User: A tyrosine juts from a strand of the target, an FBD domain-containing protein from Triticinae. How does this 90-residue minibinder meet it?

Target: MFHRLENIYLGICIWDQRQISATCSLFQNAPNLKMLELWSYPRITWEQYQDQASIQELTREMQMDHLVTANVKHFGGLNYEVDFVAKLLSWAPVLEEVKLEWKGETDRSMVLTKLLALPRVSPGAKIIVT

Starting binder: MIRIVPLGAIKKKDENGKISLYPNFKEVEFEDEEELEDKLDKIKEKVEELLDDPNVLFAIIIIDDDEDKSFEESVKDMKKLAKEFEEILN

Modelled complex:
């Protein structure tokens, strides 16, 4: 019950299911969250990435009813990062903007194609990649 | 403009698997959002080292910018928030 929590700055390893589960619990208990900034920290184990089904189950009932903006820093275009953006777009009916701050030299055009194809529960939501 | 930014809890699992938050509170003065971002970037660099510890699940920075609160009031509210969050996670 964190009714006054409107702004969160959060550093996590998005591929780590335990960190994502704890993060989703925080979101469920911050109903008035309006702004999220997330730093994608790289600790790479591919085995942990394979547990996304349990994350999906935890978050399928989530609604971030007041989330207006999200900014993902250190966005490398990795599949787990794209999957998290897809979840935000599915959770936030009043979302106006998702900003992705690009890091690295991954093939941007293929990742941009994936991002533009993502469905959005907020029809006016923009995805901005810088 | 002067804002109060209580630095949020860094979450760590203990030897018994219990999740504990370790709040670290800092009052930050800034004039605009750009200056706040610059100061937060320095704090985030310190937090990045903690995320390399496998017992640290995540780090969170929470901004309490309620101008009607003193820093001490914000610290009290954030301690209560951290305790409630620990109960949810365990």
């Amino acid at each position: 019950m964190f009714h006054r929590l409107e702004n969160i700055y959060l550093g996590i390893c998005i591929w780590d299911q335990r960190q994502i589960s704890a993060t989703c619990s925080l979101f469920q208990n911050a109903p008035n969250l309006k702004m999220l900034e997330l730093w994608s920290y790289p600790r790479i184990t591919w085995e942990q990435y394979q547990d996304q089904a349990s994350i999906q189950e935890l978050t399928r009932e989530m609604q971030m009813d007041h989330l207006v903006t999200a900014n993902v820093k250190h966005f490398g275009g990795l599949n787990y990062e794209v999957d998290f953006v897809a979840k935000l777009l599915s959770w936030a009916p009043v979302l106006e903007e998702v900003k992705l701050e690009w890091k690295g030299e991954t093939d941007r055009s293929m990742v941009l194609t994936k991002l533009l194809a993502l469905p959005r529960v907020s029809p006016g939501a923009k995805i901005i990649v810088t | 403009m002067i804002r109060i930014v209580p630095l949020g809890a860094i979450k760590k699992k203990d030897e018994n698997g219990k999740i504990s938050l370790y709040p670290n509170f800092k009052e930050v003065e800034f004039e605009d959002e750009e200056e706040l971002e610059d100061k937060l970037d320095k704090i985030k660099e310190k937090v990045e080292e903690l995320l390399d510890d496998p017992n640290v699940l995540f780090a969170i920075i929470i901004i309490d910018d309620d101008e009607d609160k003193s820093f001490e009031e914000s610290v009290k509210d954030m301690k209560k928030l951290a305790k409630e969050f620990e109960e949810i996670l365990n």

Expert: That tyrosine is the target's Y9. Binder I61 pairs backbones with it, while binder L40, K44, I61 and I63 surround its ring. The binder's second helix lies against target F2, A22 and L26. Every structure and binding effect here comes from computation, with no experiment behind it.

User: Is the design with binder swaps D52→N and I63→N better, worse or tied with the start?

Expert: Worse, by prediction. D52, on the first helix, only grazes target R43, while I63, on the third strand, rests against target Y9. The variant has no reliable placement. Asparagine may be a poor partner for that ring, though the lost charge could also matter.

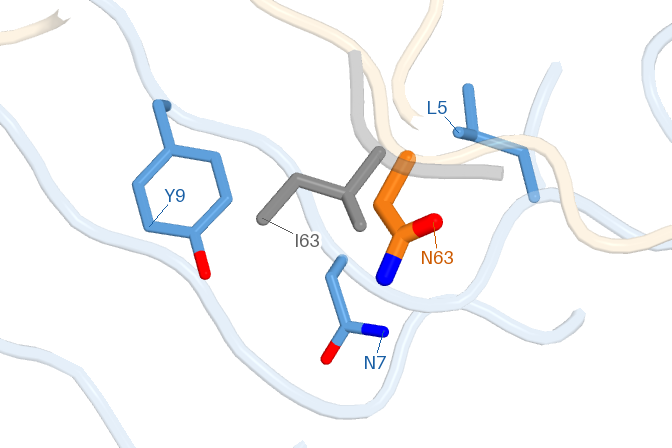
I63→N near target L5, N7 and Y9, with the old side chain gray, the new one orange and target residues blue. Dashes in these pictures mark polar contacts in a single prediction; only those that persist from model to model count as bonds in the text.

User: Do L57→G and A59→L make a stronger binder than the running best, or a weaker one?

Expert: A weaker one, as modelled. These loop residues hydrogen-bond through their backbones, L57 to target Q19 and A59 to target G11. Glycine could loosen the loop and leucine could crowd it, but the new pose is too uncertain to tell.

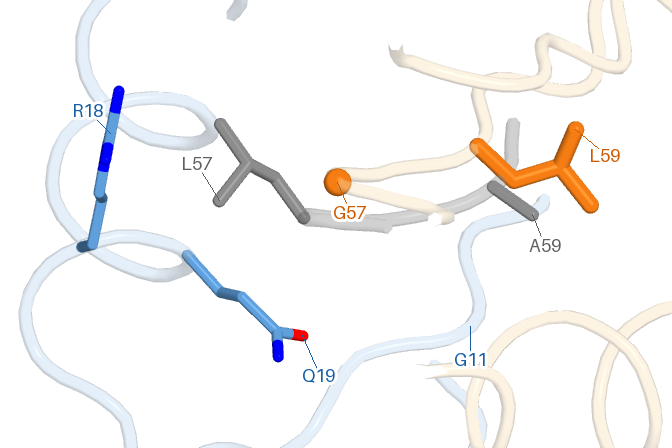
L57→G and A59→L laid onto the earlier pose, near target G11, R18 and Q19.

User: Are F58→L and I60→S likely to hurt the interaction?

Expert: Yes, they are predicted to. Loop residue F58 covers target L10 and I12, and strand residue I60 touches target L10 and L26. No dependable complex emerges. Both swaps shrink side chains, plausibly leaving this greasy patch underfilled.

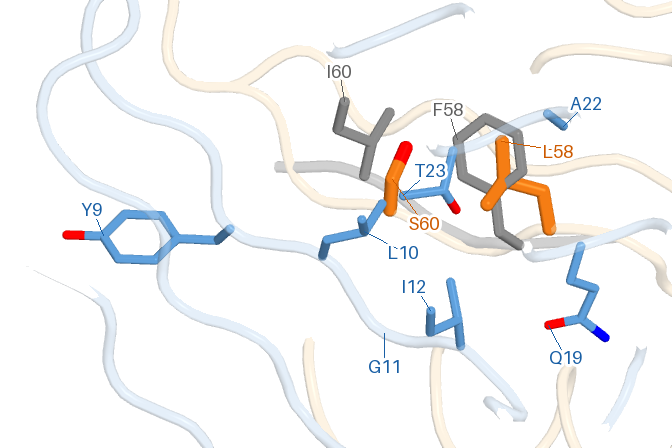
F58→L and I60→S by target L10, I12, Q19 and A22.

User: How is binding affected by L57→T, I62→V and L81→E?

Expert: Negatively, in the prediction. Besides L57's bond to target Q19, the original has strand residue I62 against target L5 and helix residue L81 against target F2. The variant's position is unresolved. A charge beside phenylalanine is one suspect among the swaps.

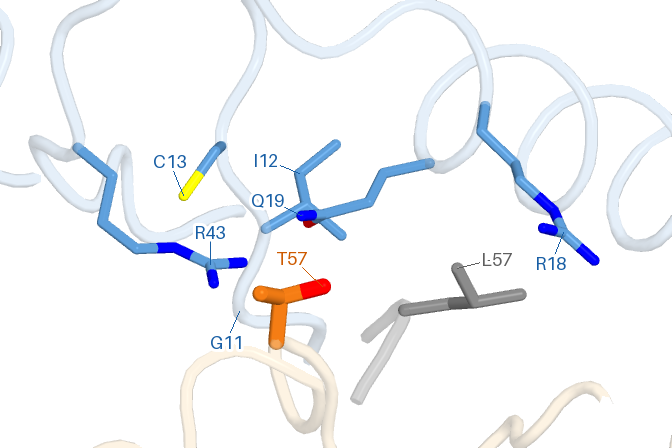
L57→T laid onto the earlier pose, near target I12, R18 and Q19.

User: Does the binder bind better with D52→W, F58→L and I61→Q?

Expert: No, it is expected to bind worse. D52 is peripheral, but F58 covers target L10 and I12, and I61 lies against target Y9. The variant finds no convincing fit. Glutamine can make the same backbone bond, but may suit the strand and ring less well.

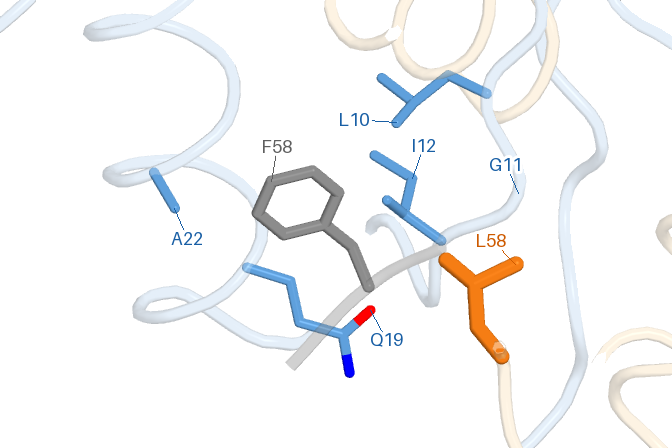
F58→L laid onto the earlier pose, near target L10, I12 and A22.

User: With P54→N and I62→L, how would the binder fare against the running best?

Expert: Likely worse, going by the model. Loop residue P54 just brushes target R43, and I62 contacts target L5. The new arrangement is uncertain. Losing proline's rigidity or isoleucine's preference for strands might be responsible.

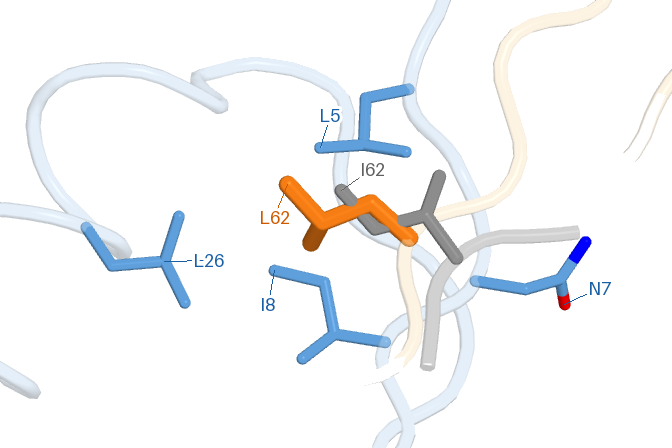
I62→L near target L5, I8 and L26.

User: Better, worse or a tie for E84→K and L89→F?

Expert: Better, by prediction, so this becomes the running best. Both sit on the second helix. L89 touches only target A22, whereas F89 spreads across target R18, Q19 and A22 and hydrogen-bonds to R18 through its backbone. E84 has no steady partner, and K84 skims target N29. Binder F85 gains target A22, while binder I60 loses target L26. The broader ring is a plausible cause, though neither swap appears alone.

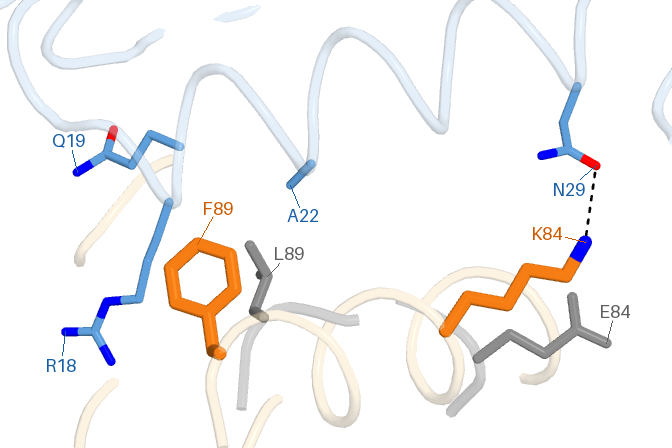
L89→F and E84→K near target R18, Q19, A22 and N29, with the old binder laid onto the new pose.

User: Stronger or weaker with I62→R and F85→L?

Expert: Much weaker, as computed. I62 meets target L5, and helix residue F85 covers target A22 and L26. The variant cannot be placed with confidence. Putting a charge into one nonpolar contact while trimming another probably undermines the packing.

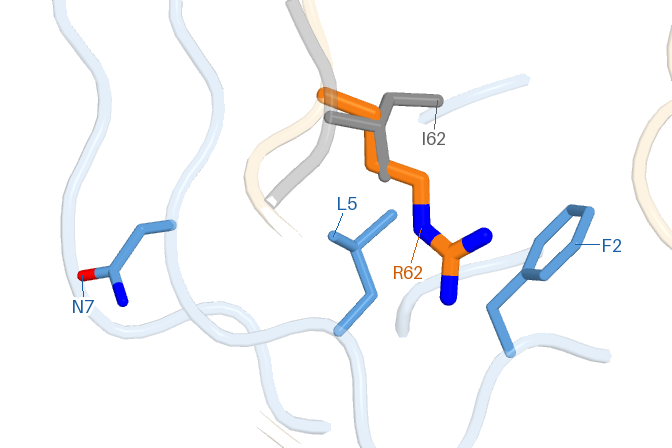
I62→R near target F2, L5 and N7.

User: Would F58→L with A59→E hurt the interaction?

Expert: Yes, the predicted loss is large. F58 now lies against target I12 and Q19, and A59 pairs with target G11. No trustworthy pose remains. Glutamate may be hard to accommodate so near the target's backbone. Leucine at 58 keeps appearing in poorer designs, but always alongside other swaps.

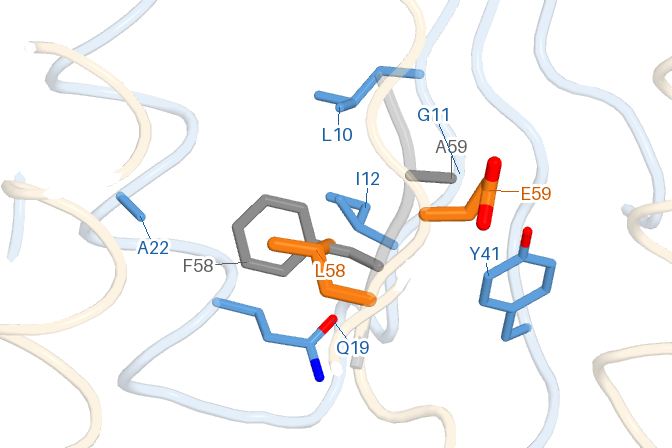
F58→L and A59→E near target G11, I12, Q19 and Y41.

User: What does A59→P alone do to binding?

Expert: It sharply lowers predicted binding. Alanine's backbone bond to target G11 gives way to an uncertain pose. Proline restricts the backbone, which this version of the loop may not accommodate.

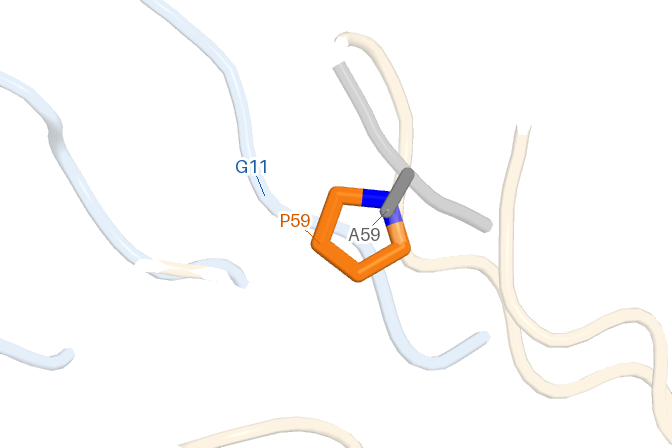
A59→P beside target G11.

User: Is binding better with F58→M and S74→T?

Expert: Yes, the model favors it, and both carry forward. M58 keeps F58's contact with target I12 but drops Q19. Position 74, on the second helix, has no steady target contact either way. Elsewhere, binder V47 reaches target W39, binder I60 regains target L26, and binder I63 pairs backbones with target N7. Binder D66 loses its salt bridge to target R4, and binder L81 and F85 leave target F2 and L26, respectively. Flexible methionine may let the strand settle differently, though its effect is not isolated.

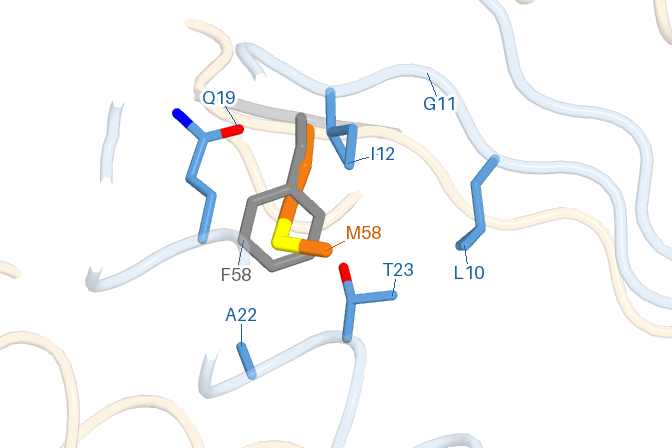
F58→M near target L10, I12, Q19 and A22.

User: Were the binder to carry A59→P, A82→I and K84→E, how would it fare?

Expert: Likely better, by the computation, and it becomes the running best. P59 keeps the backbone bond to target G11, presumably through its carbonyl, and also nestles against that residue. E84 hydrogen-bonds to target S25, which K84 only grazes. Neighboring helix position 82 stays clear of the target.

Binder E48 gains a hydrogen bond to target W39, and binder M58 reaches target A22. Binder L57 trades its bond to target Q19 for packing and leaves target W46, while binder L51 leaves target G11. Proline's effect seems to depend on context, perhaps on the adjacent methionine or the accompanying swaps.

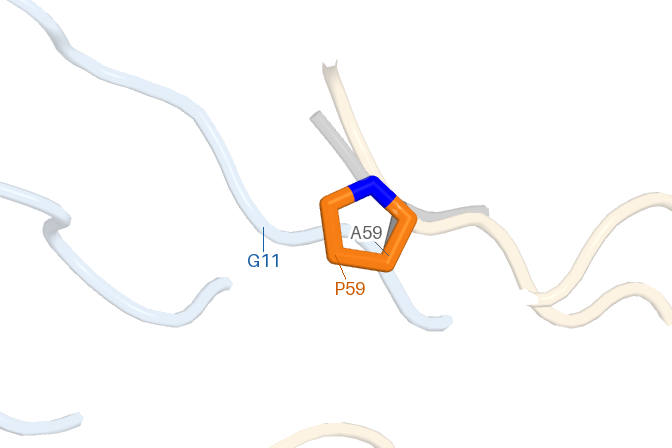
A59→P beside target G11.

User: How would you tag I88→Q: better, worse or tie?

Expert: Worse, in the model. I88, late in the second helix, rests on target R18, S21 and A22. Glutamine still touches S21 and A22, adding hydrogen bonds to S21 and the A22 backbone, but loses R18. Those bonds probably fail to repay the lost nonpolar cover and the cost of stripping water from an amide.

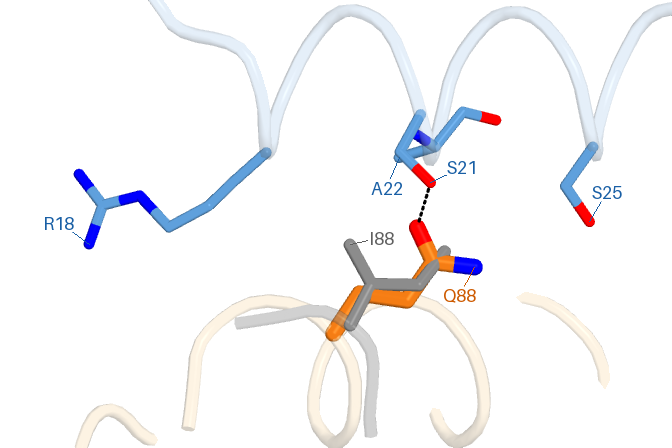
I88→Q near target R18, S21, A22 and S25.

User: Do M1→G and K11→P give a stronger binder or a weaker one?

Expert: A far weaker one, by prediction. Neither original residue steadily touches the target, so contacts don't explain why the pose becomes unreliable. Proline might disrupt the binder's first strand, where K11 sits.

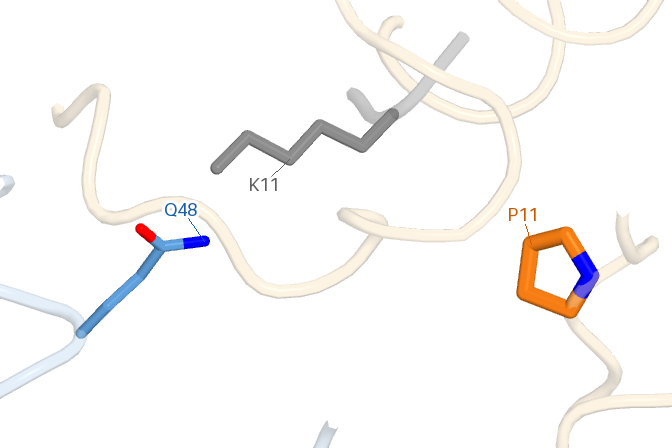
K11→P laid onto the earlier pose, with target Q48.

User: Are I2→G and D38→E likely to hurt?

Expert: No, they are predicted to help, and both are kept. Position 2, in the first strand, and position 38, in the first helix, have no steady target contact before or after. Glutamate generally suits helices better than aspartate, but the interface offers no explanation.

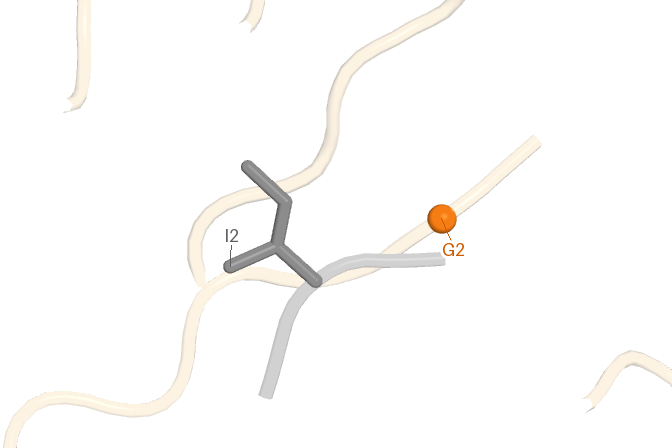
I2→G with the old binder laid onto the new pose and no target residue near enough to draw.

User: How does binding respond to I19→Q and P59→H?

Expert: Very negatively, as modelled. Position 19, on the second strand, just skims target R18 either way. H59 retains the backbone bond to target G11 but shifts its packing from G11 to Y41. Binder L57 and M58 lose target Q19, and M58 also loses target L10, despite binder L51 and I60 gaining target H74 and L26, respectively. Histidine's bulk may displace the loop, though the other swap could contribute.

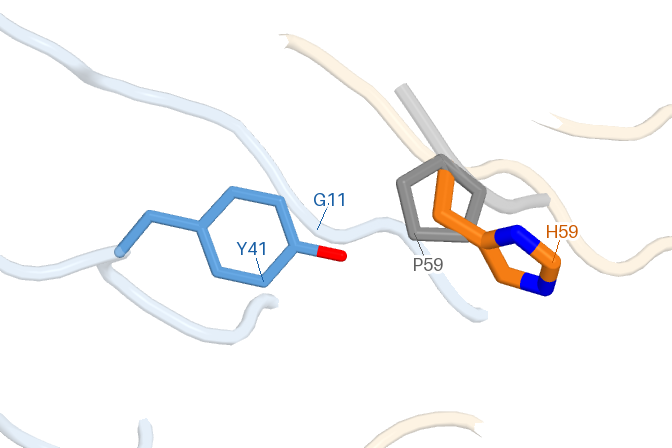
P59→H near target G11 and Y41.

User: Does the binder bind better with L7→I?

Expert: Yes, far better in the prediction, and the swap stays. Neither side chain at this first-strand position steadily touches the target, so contacts don't account for the gain. Isoleucine favors strands and might firm up the binder's fold.

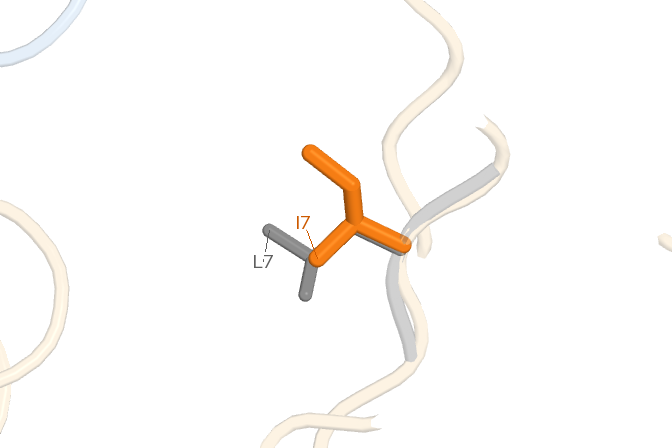
L7→I with no target residue near enough to draw.

User: Which design is best overall?

Expert: That one, with a confidently modelled interface and far better predicted binding than the start. It carries I2→G, L7→I, D38→E, F58→M, A59→P, S74→T, A82→I and L89→F, with position 84 back at glutamate.

Final binder: MGRIVPIGAIKKKDENGKISLYPNFKEVEFEDEEELEEKLDKIKEKVEELLDDPNVLMPIIIIDDDEDKSFEETVKDMKKLIKEFEEIFN

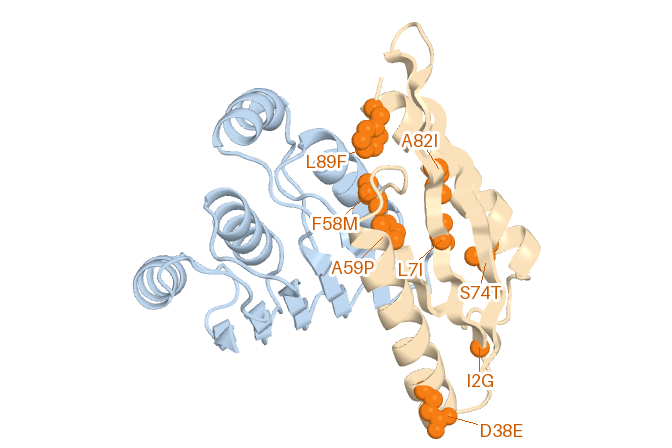
The whole final complex, target pale blue and binder pale orange, with side chains that differ from the start as orange spheres.

User: What does this target want from a binder?

Expert: The predictions favor backbone pairing with target Y9 and G11, through binder positions 61 and 59. Nonpolar L40, I61 and I63 on the binder flank target Y9, while binder I60 and I62 cover target L10 and L5. Flexible, nonpolar M58 spans target L10, I12, Q19 and A22. Position 59 appears to suit compact residues, with proline favored only in some surroundings.

On the binder's first helix, V47 and L51 lie against target W39, K44 forms a salt bridge with target E37, and E48 hydrogen-bonds to target W39 and H74. On the second, the predictions favor large nonpolar F85, I88 and F89 over the target's R18 to A22 stretch, with binder L81 against target L26 and binder E84 bonding to target S25.

They disfavor glutamine at 88 and, less certainly because those swaps come in groups, polar residues at binder positions 60 to 63, bulk or charge at 59, and proline within the first strand.